Client: My target is an SMP-30/gluconolactonase/LRE family protein from Nocardiaceae: MVPRSEGLTLSADGRAVYTDDLFTGQIIRVPLDSPDQWTVVATLPGALPGPDDLTASQDGALYVAAHLEGAVYRVDPDTGAACAIATGLSGGWTGPSSVRIGPHGEGWALYATAFDGTLRRQIPPARVDLAPARGH

The starting nanobody is: QVQLQESGGGLVQPGGSLRLSCAASGSLSGKSVTGWYRQVPGKERELVATIGDDDQEYFADSARGRFTISRGNAKNTVYLQMNNLKPEDTAVYYCWSLDIRGHLDYTWGQGTQVTVSS

How does it sit, numbering each chain sequentially?

Consultant: Every structure and outcome here is a prediction, not an experimental result. The binder's Val33 in CDR1 nestles among target Leu8, Leu10, Val17 and Leu32. Gln56 in CDR2 hydrogen-bonds to target Thr9 and the Leu10 backbone, while CDR3 covers a hydrophobic patch including target Pro35 and Trp38.

Client: In the binder, Asp54 grazes target Leu8, while Tyr58 and Tyr106 hydrogen-bond to the target backbone at Asp13 and Leu32. Rate D54N+Y58D+Y106Q as positive, negative or null for affinity.

Consultant: Positive, by prediction, making it the best design so far. Both hydrogen bonds go, though Asp58 still touches target Gly14 and Gln106 touches target Pro35. The contacts don't explain the gain.

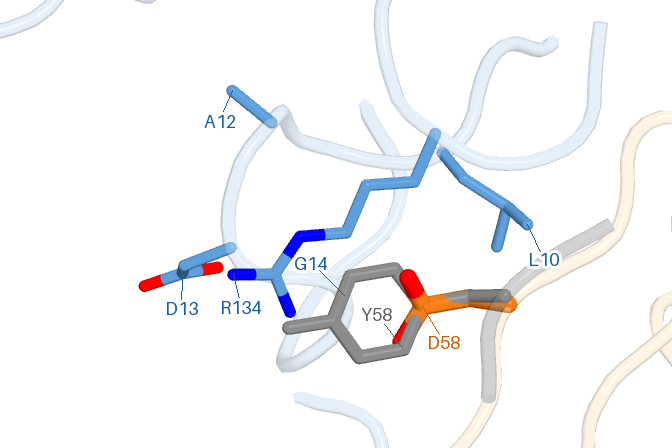
Y58D near target Asp13, Gly14 and Arg134, with the old side chain gray, the new one orange and target residues blue. Here and below, any dashes link polar atoms that lie close in one sampled model; the discussion ignores those that don't recur across predictions.

Client: Binder Asn54 skims target Leu8 and Arg100, and Gly102 skims target Val2. Would you keep N54Y+G102I or drop it?

Consultant: Drop it; predicted binding suffers badly. No reliable pose emerges, perhaps because one of the larger side chains doesn't fit.

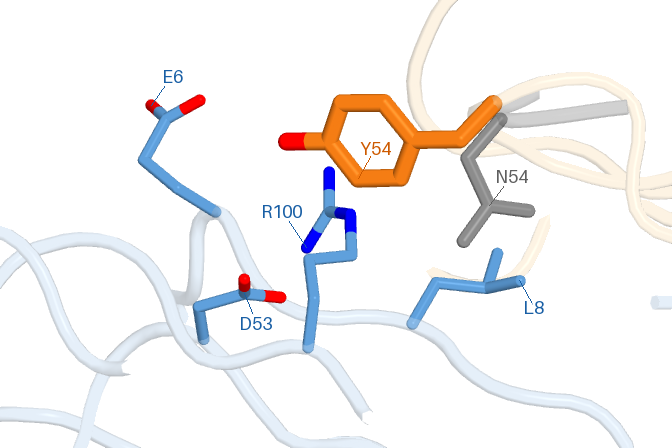
N54Y near target Leu8 and Arg100.

Client: Binder Asp58 touches target Gly14, and Ile100 touches target Leu8, Val17 and Thr19. Does binding rise after D58E+I100L?

Consultant: No, it is predicted to stay flat, so neither is retained. Glu58 adds a salt bridge to target Arg134 while Leu100 loses target Thr19, possibly offsetting changes.

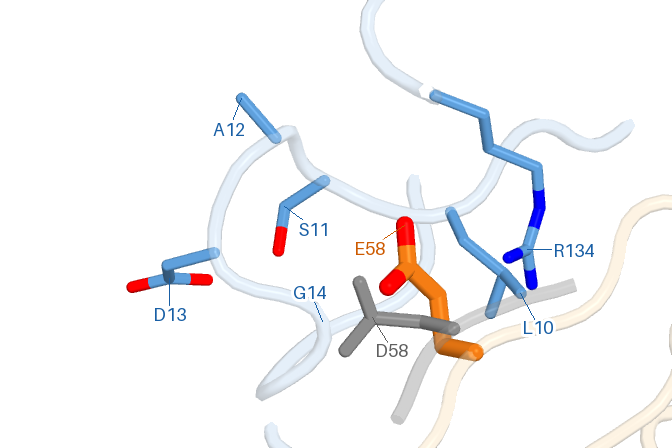
D58E near target Leu10, Gly14 and Arg134.

Client: Binder Leu98 and Gln106 rest against target Pro35. Would L98R+Q106H leave binding unaffected?

Consultant: No, modelled binding drops sharply, with no dependable pose. Putting arginine's charge on a hydrophobic patch is a plausible cause, though histidine may contribute.

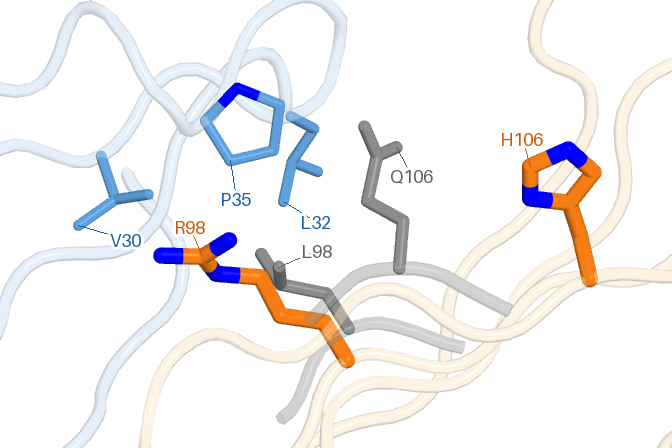
L98R+Q106H near target Val30, Leu32 and Pro35.

Client: Binder Phe59 has no lasting target contact, and Gly102 brushes target Val2. Does the F59Y+G102H mutant lose affinity?

Consultant: Yes, predicted affinity is lost. Neither new residue adds a contact, and binder Glu57 loses its backbone hydrogen bond with target Gly135. The effect seems indirect, its cause unclear.

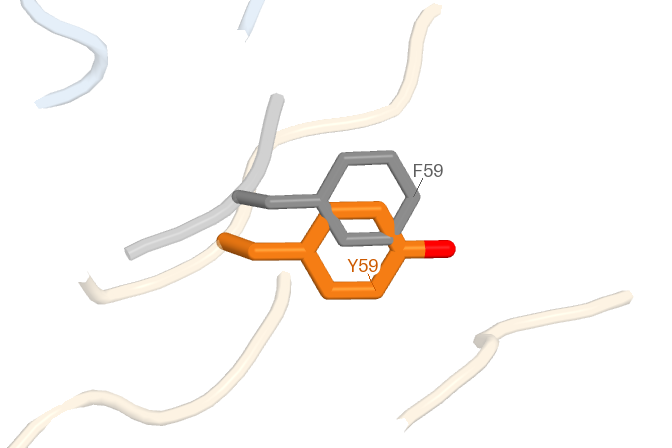
F59Y, with no target residue close enough to draw.

Client: Binder Ser32 and Asp53 graze target Leu8, and Leu104 lies against target Val30, Pro35 and Trp38. How do you rate S32F+D53V+L104F?

Consultant: Strongly negative in the prediction, with no trustworthy pose. Either phenylalanine could crowd the interface, but the three effects can't be separated.

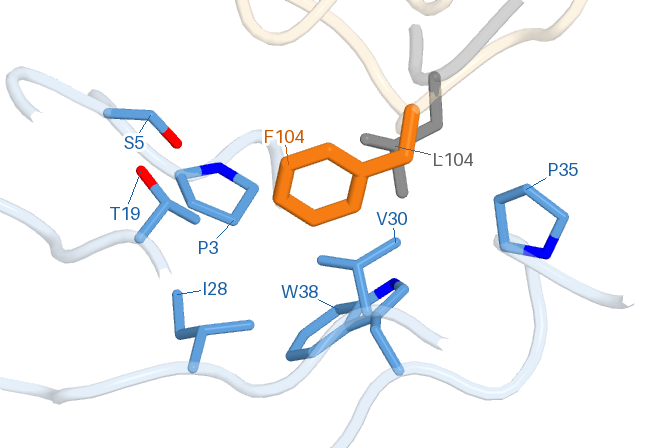
L104F near target Val30, Pro35 and Trp38.

Client: Binder Gly52 makes no stable contact, while Leu104 sits on that same patch. Keep G52T+L104I or drop it?

Consultant: Keep it; predicted binding improves, and it becomes the best design so far. Thr52 reaches target Leu8 and Leu10, and Ile104 preserves leucine's contacts. Binder Asn54 also gains a hydrogen bond to the target's Leu8 backbone. Threonine may fill space that glycine leaves empty, though either substitution could be responsible.

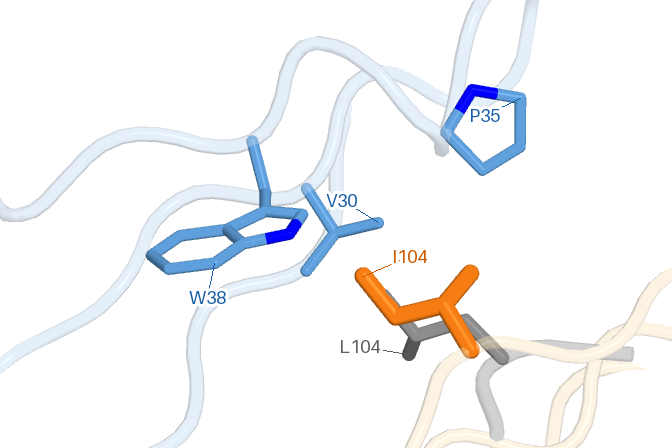
L104I near target Val30, Pro35 and Trp38.

Client: Binder Gln56 hydrogen-bonds to target Thr9 and Leu10, Glu57 brushes target Leu10 and Arg134, and Asp58 now forms a salt bridge with that arginine. Does Q56E+E57I+D58W raise binding?

Consultant: No, computed binding stays level, so the mutant is set aside. Glu56 keeps glutamine's hydrogen bonds. Ile57 and Trp58 bond to the target backbone at Gly135 and Asp13, perhaps compensating for the lost salt bridge.

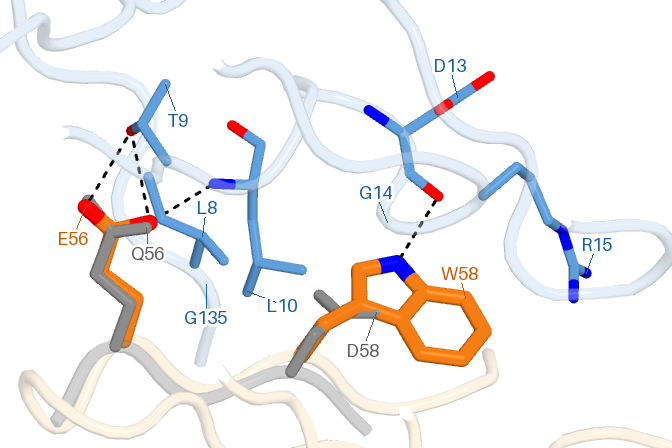
Q56E+D58W near target Thr9, Leu10, Asp13 and Gly14.

Client: Starting from those same Gln56 and Asp58 contacts, is it true that Q56K+D58F leaves binding unaffected?

Consultant: No, binding is expected to drop. The pose shifts, with Lys56 leaving target Thr9 and Leu10 to pair with target Asp53, and Phe58 forming no salt bridge. Unlike glutamine or glutamate, lysine's side chain cannot accept hydrogen bonds, which may matter here.

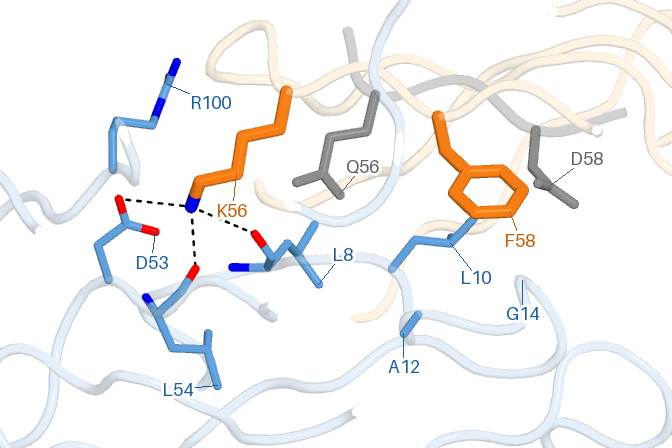
Q56K+D58F near target Leu10, Gly14, Asp53 and Arg100.

Client: Binder Asp53 sits near the like-charged target Glu6, and Gln106 touches target Pro35. Does D53N+Q106N lose affinity?

Consultant: No, predicted affinity is preserved, but neither is adopted. Asn53 removes the charge repulsion, while the shorter Asn106 scarcely reaches target Pro35; the effects may cancel.

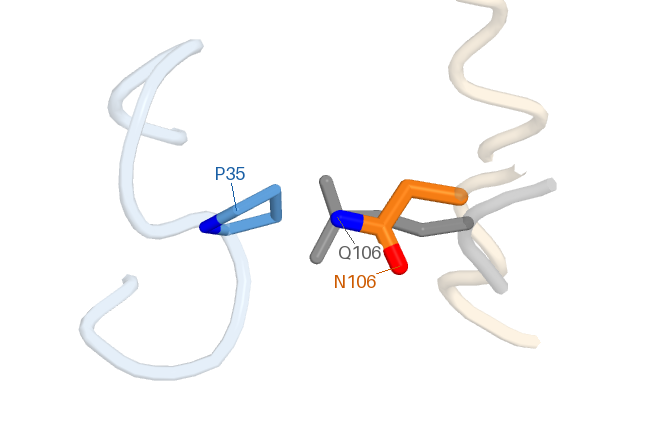
Q106N near target Pro35.

Client: Binder Gly30 grazes target Glu6, and Leu98 leans on target Pro35. Is G30L+L98N positive, negative or null?

Consultant: Very negative, the prediction says. The binder shifts, Leu30 finds no steady partner, and both Asn98 and Ile104 are off target Pro35. Polar asparagine probably replaces leucine's hydrophobic contact poorly, though losing glycine could also strain CDR1.

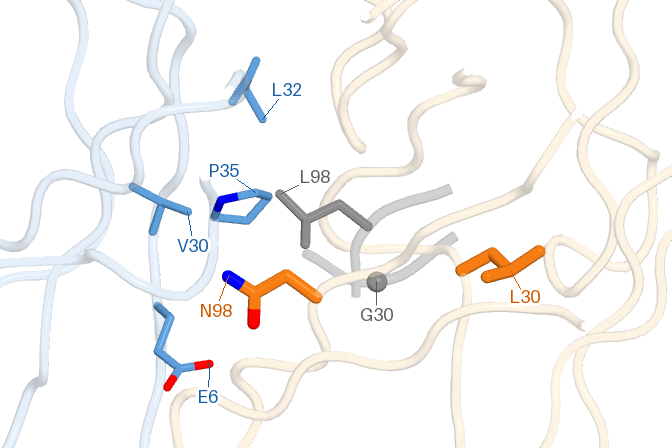
G30L+L98N near target Glu6, Val30 and Pro35.

Client: Binder Ser32 skims target Leu8, and Val33 fits against target Leu8, Val17 and Leu32. Would you keep S32R+V33R?

Consultant: Drop it; modelled binding suffers greatly. In a shifted pose, Arg32 has no stable contact and Arg33 only brushes target Leu8 and Leu10. A long, charged side chain likely suits valine's hydrophobic niche badly.

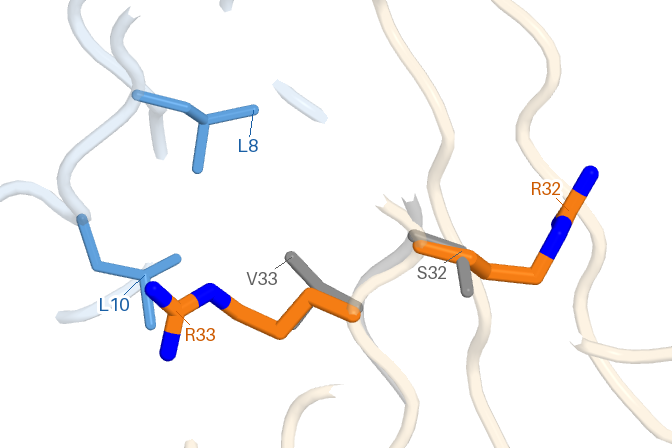
S32R+V33R near target Leu8 and Leu10.

Client: Binder Asn54 bonds to the target's Leu8 backbone, Asp58 pairs with target Arg134, and Leu98 touches target Pro35. Does binding rise with N54S+D58E+L98R?

Consultant: No, it is predicted to fall steeply, and no convincing pose remains. Glu58 is tolerated in an earlier mutant, so suspicion falls again on Arg98, without clearing Ser54.

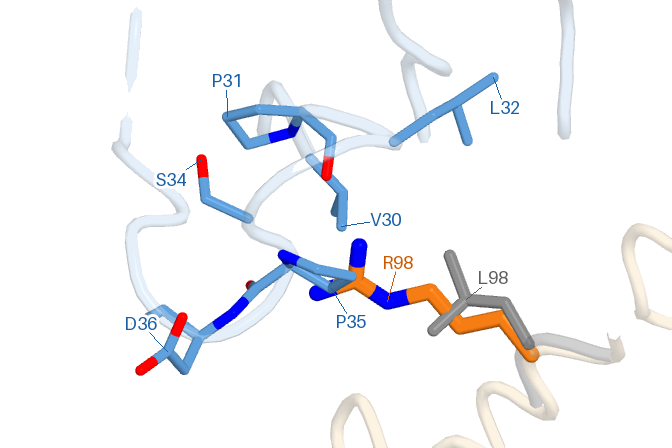
L98R near target Val30, Leu32 and Pro35.

Client: With binder Asp53 near target Glu6, and Asn54 and Leu98 placed as before, would D53N+N54W+L98D leave binding unchanged?

Consultant: No, computed binding plunges. The binder adopts a different pose, with Trp54 against target Tyr63, Ile85 and Pro124, and Asp98 without a steady contact. Charge at position 98 or bulk at 54 may disfavor the original site.

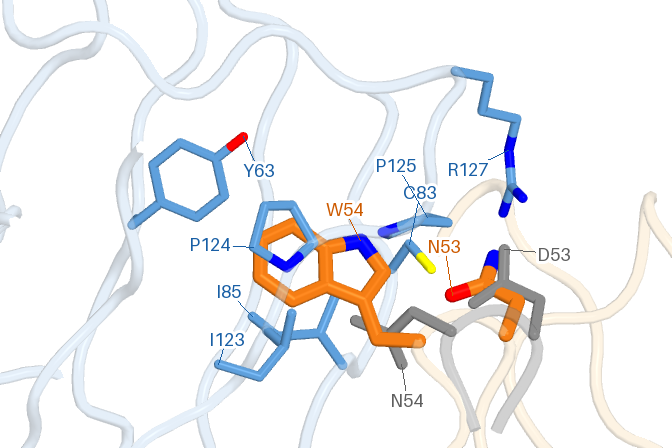
D53N+N54W near target Tyr63, Ile85, Pro124 and Arg127.

Client: Binder Asp58 pairs with target Arg134, and Ile104 covers target Val30, Pro35 and Trp38. Does D58E+I104T cost affinity?

Consultant: Yes, a loss is predicted. Glu58 keeps the salt bridge, but Thr104 holds only target Pro35. The smaller, more polar threonine probably covers this patch too thinly.

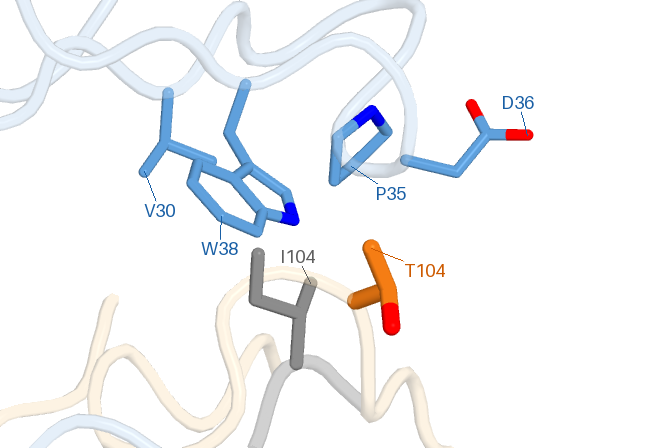
I104T near target Val30, Pro35 and Trp38.

Client: Binder Ser32 brushes target Leu8, Asp58 meets target Gly14 and Arg134, and Ile100 meets target Leu8 and Thr19. Rate S32V+D58Y+I100Y.

Consultant: Heavily negative for predicted affinity, with the pose unresolved. Tyrosine may be too bulky at position 100, where isoleucine and leucine fit, and at 58 it cannot form the salt bridge.

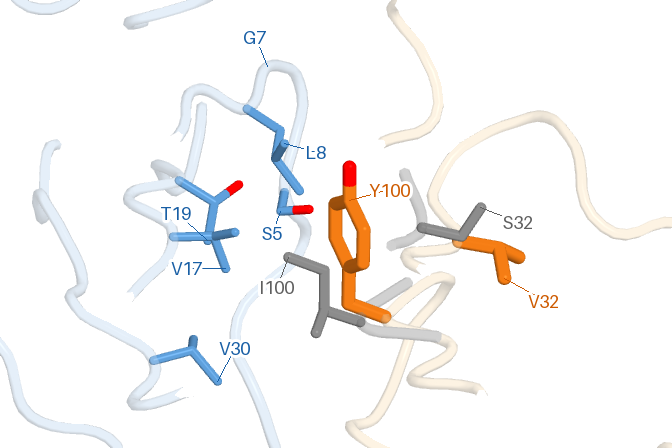
S32V+I100Y near target Leu8, Val17 and Thr19.

Client: Binder Ser32 grazes target Leu8, Glu57 grazes target Leu10 and Arg134, and His103 has no regular partner. Keep or drop S32D+E57I+H103P?

Consultant: Keep it; binding is predicted to improve, so this is now the best design so far. Asp32 settles against target Leu8, Ile57 makes a backbone-to-backbone hydrogen bond with target Gly135, and Gln56 gains a hydrogen bond to target His136. Pro103 makes no steady contact but might stiffen CDR3. No single substitution can take the credit.

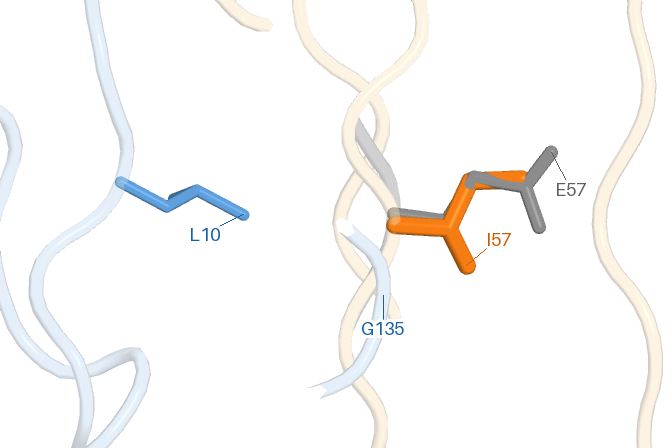
E57I near target Leu10 and Gly135.

Client: Binder Asp32 touches target Leu8, Val33 touches target Val17 and Leu32, and Asp58 pairs with target Arg134. Does binding rise after D32G+V33E+D58N?

Consultant: No, expected binding falls a long way. The pose shifts, Gly32 hardly reaches target Leu8, Glu33 moves to target Leu10, and Asn58 lacks the salt bridge. As with arginine, charge at position 33 may disrupt the hydrophobic fit.

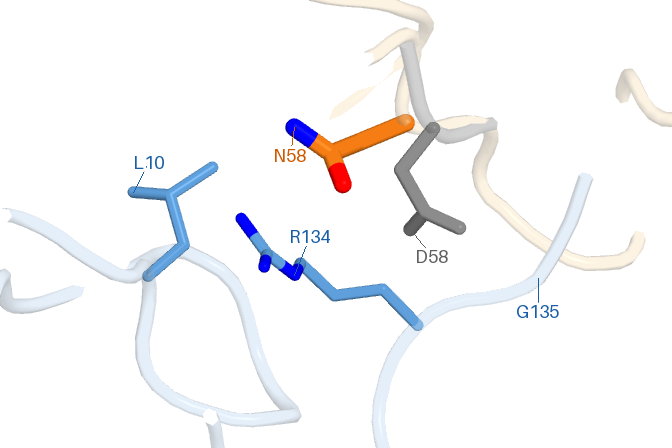
D58N near target Leu10, Arg134 and Gly135.

Client: Which design is best overall?

Consultant: The one carrying S32D+G52T+D54N+E57I+Y58D+H103P+L104I+Y106Q, predicted to bind far better than the start: QVQLQESGGGLVQPGGSLRLSCAASGSLSGKDVTGWYRQVPGKERELVATITDNDQIDFADSARGRFTISRGNAKNTVYLQMNNLKPEDTAVYYCWSLDIRGPIDQTWGQGTQVTVSS

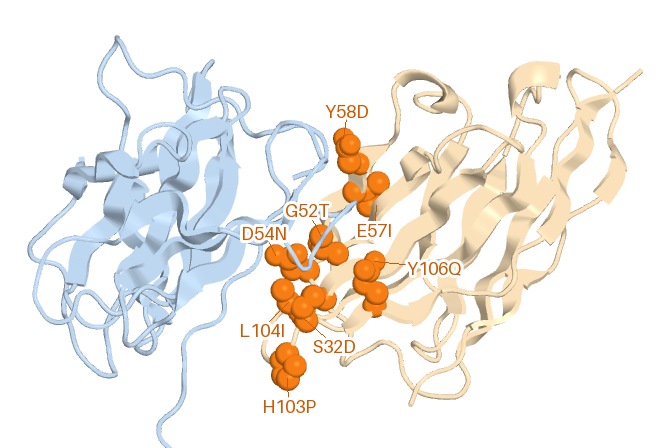
The final complex, with the target pale blue, the binder pale orange and side chains that differ from the start as orange spheres.

Client: What does this target want from a binder?

Consultant: The predictions favor moderately sized aliphatic side chains on its hydrophobic surface: Val33 on target Val17 and Leu32, Leu98 on target Pro35, Ile100 on target Leu8, Val17, Thr19 and Val30, and Ile104 on target Pro35 and Trp38.

In CDR2, they favor a compact Thr52 against target Leu10, with hydrogen bonds from Asn54 to the target's Leu8 backbone, from Gln56 to target Thr9, Leu10 and His136, and from the backbone at 57 to target Gly135. Asp58 pairs with target Arg134, although mutants with glutamate or tryptophan there can hold level.

They disfavor charge at binder position 33, polar or charged residues at 98, lysine at 56, threonine at 104, and aromatic bulk at 54, 100 or 104. Each of those comes with other substitutions, so the individual warnings remain inferences.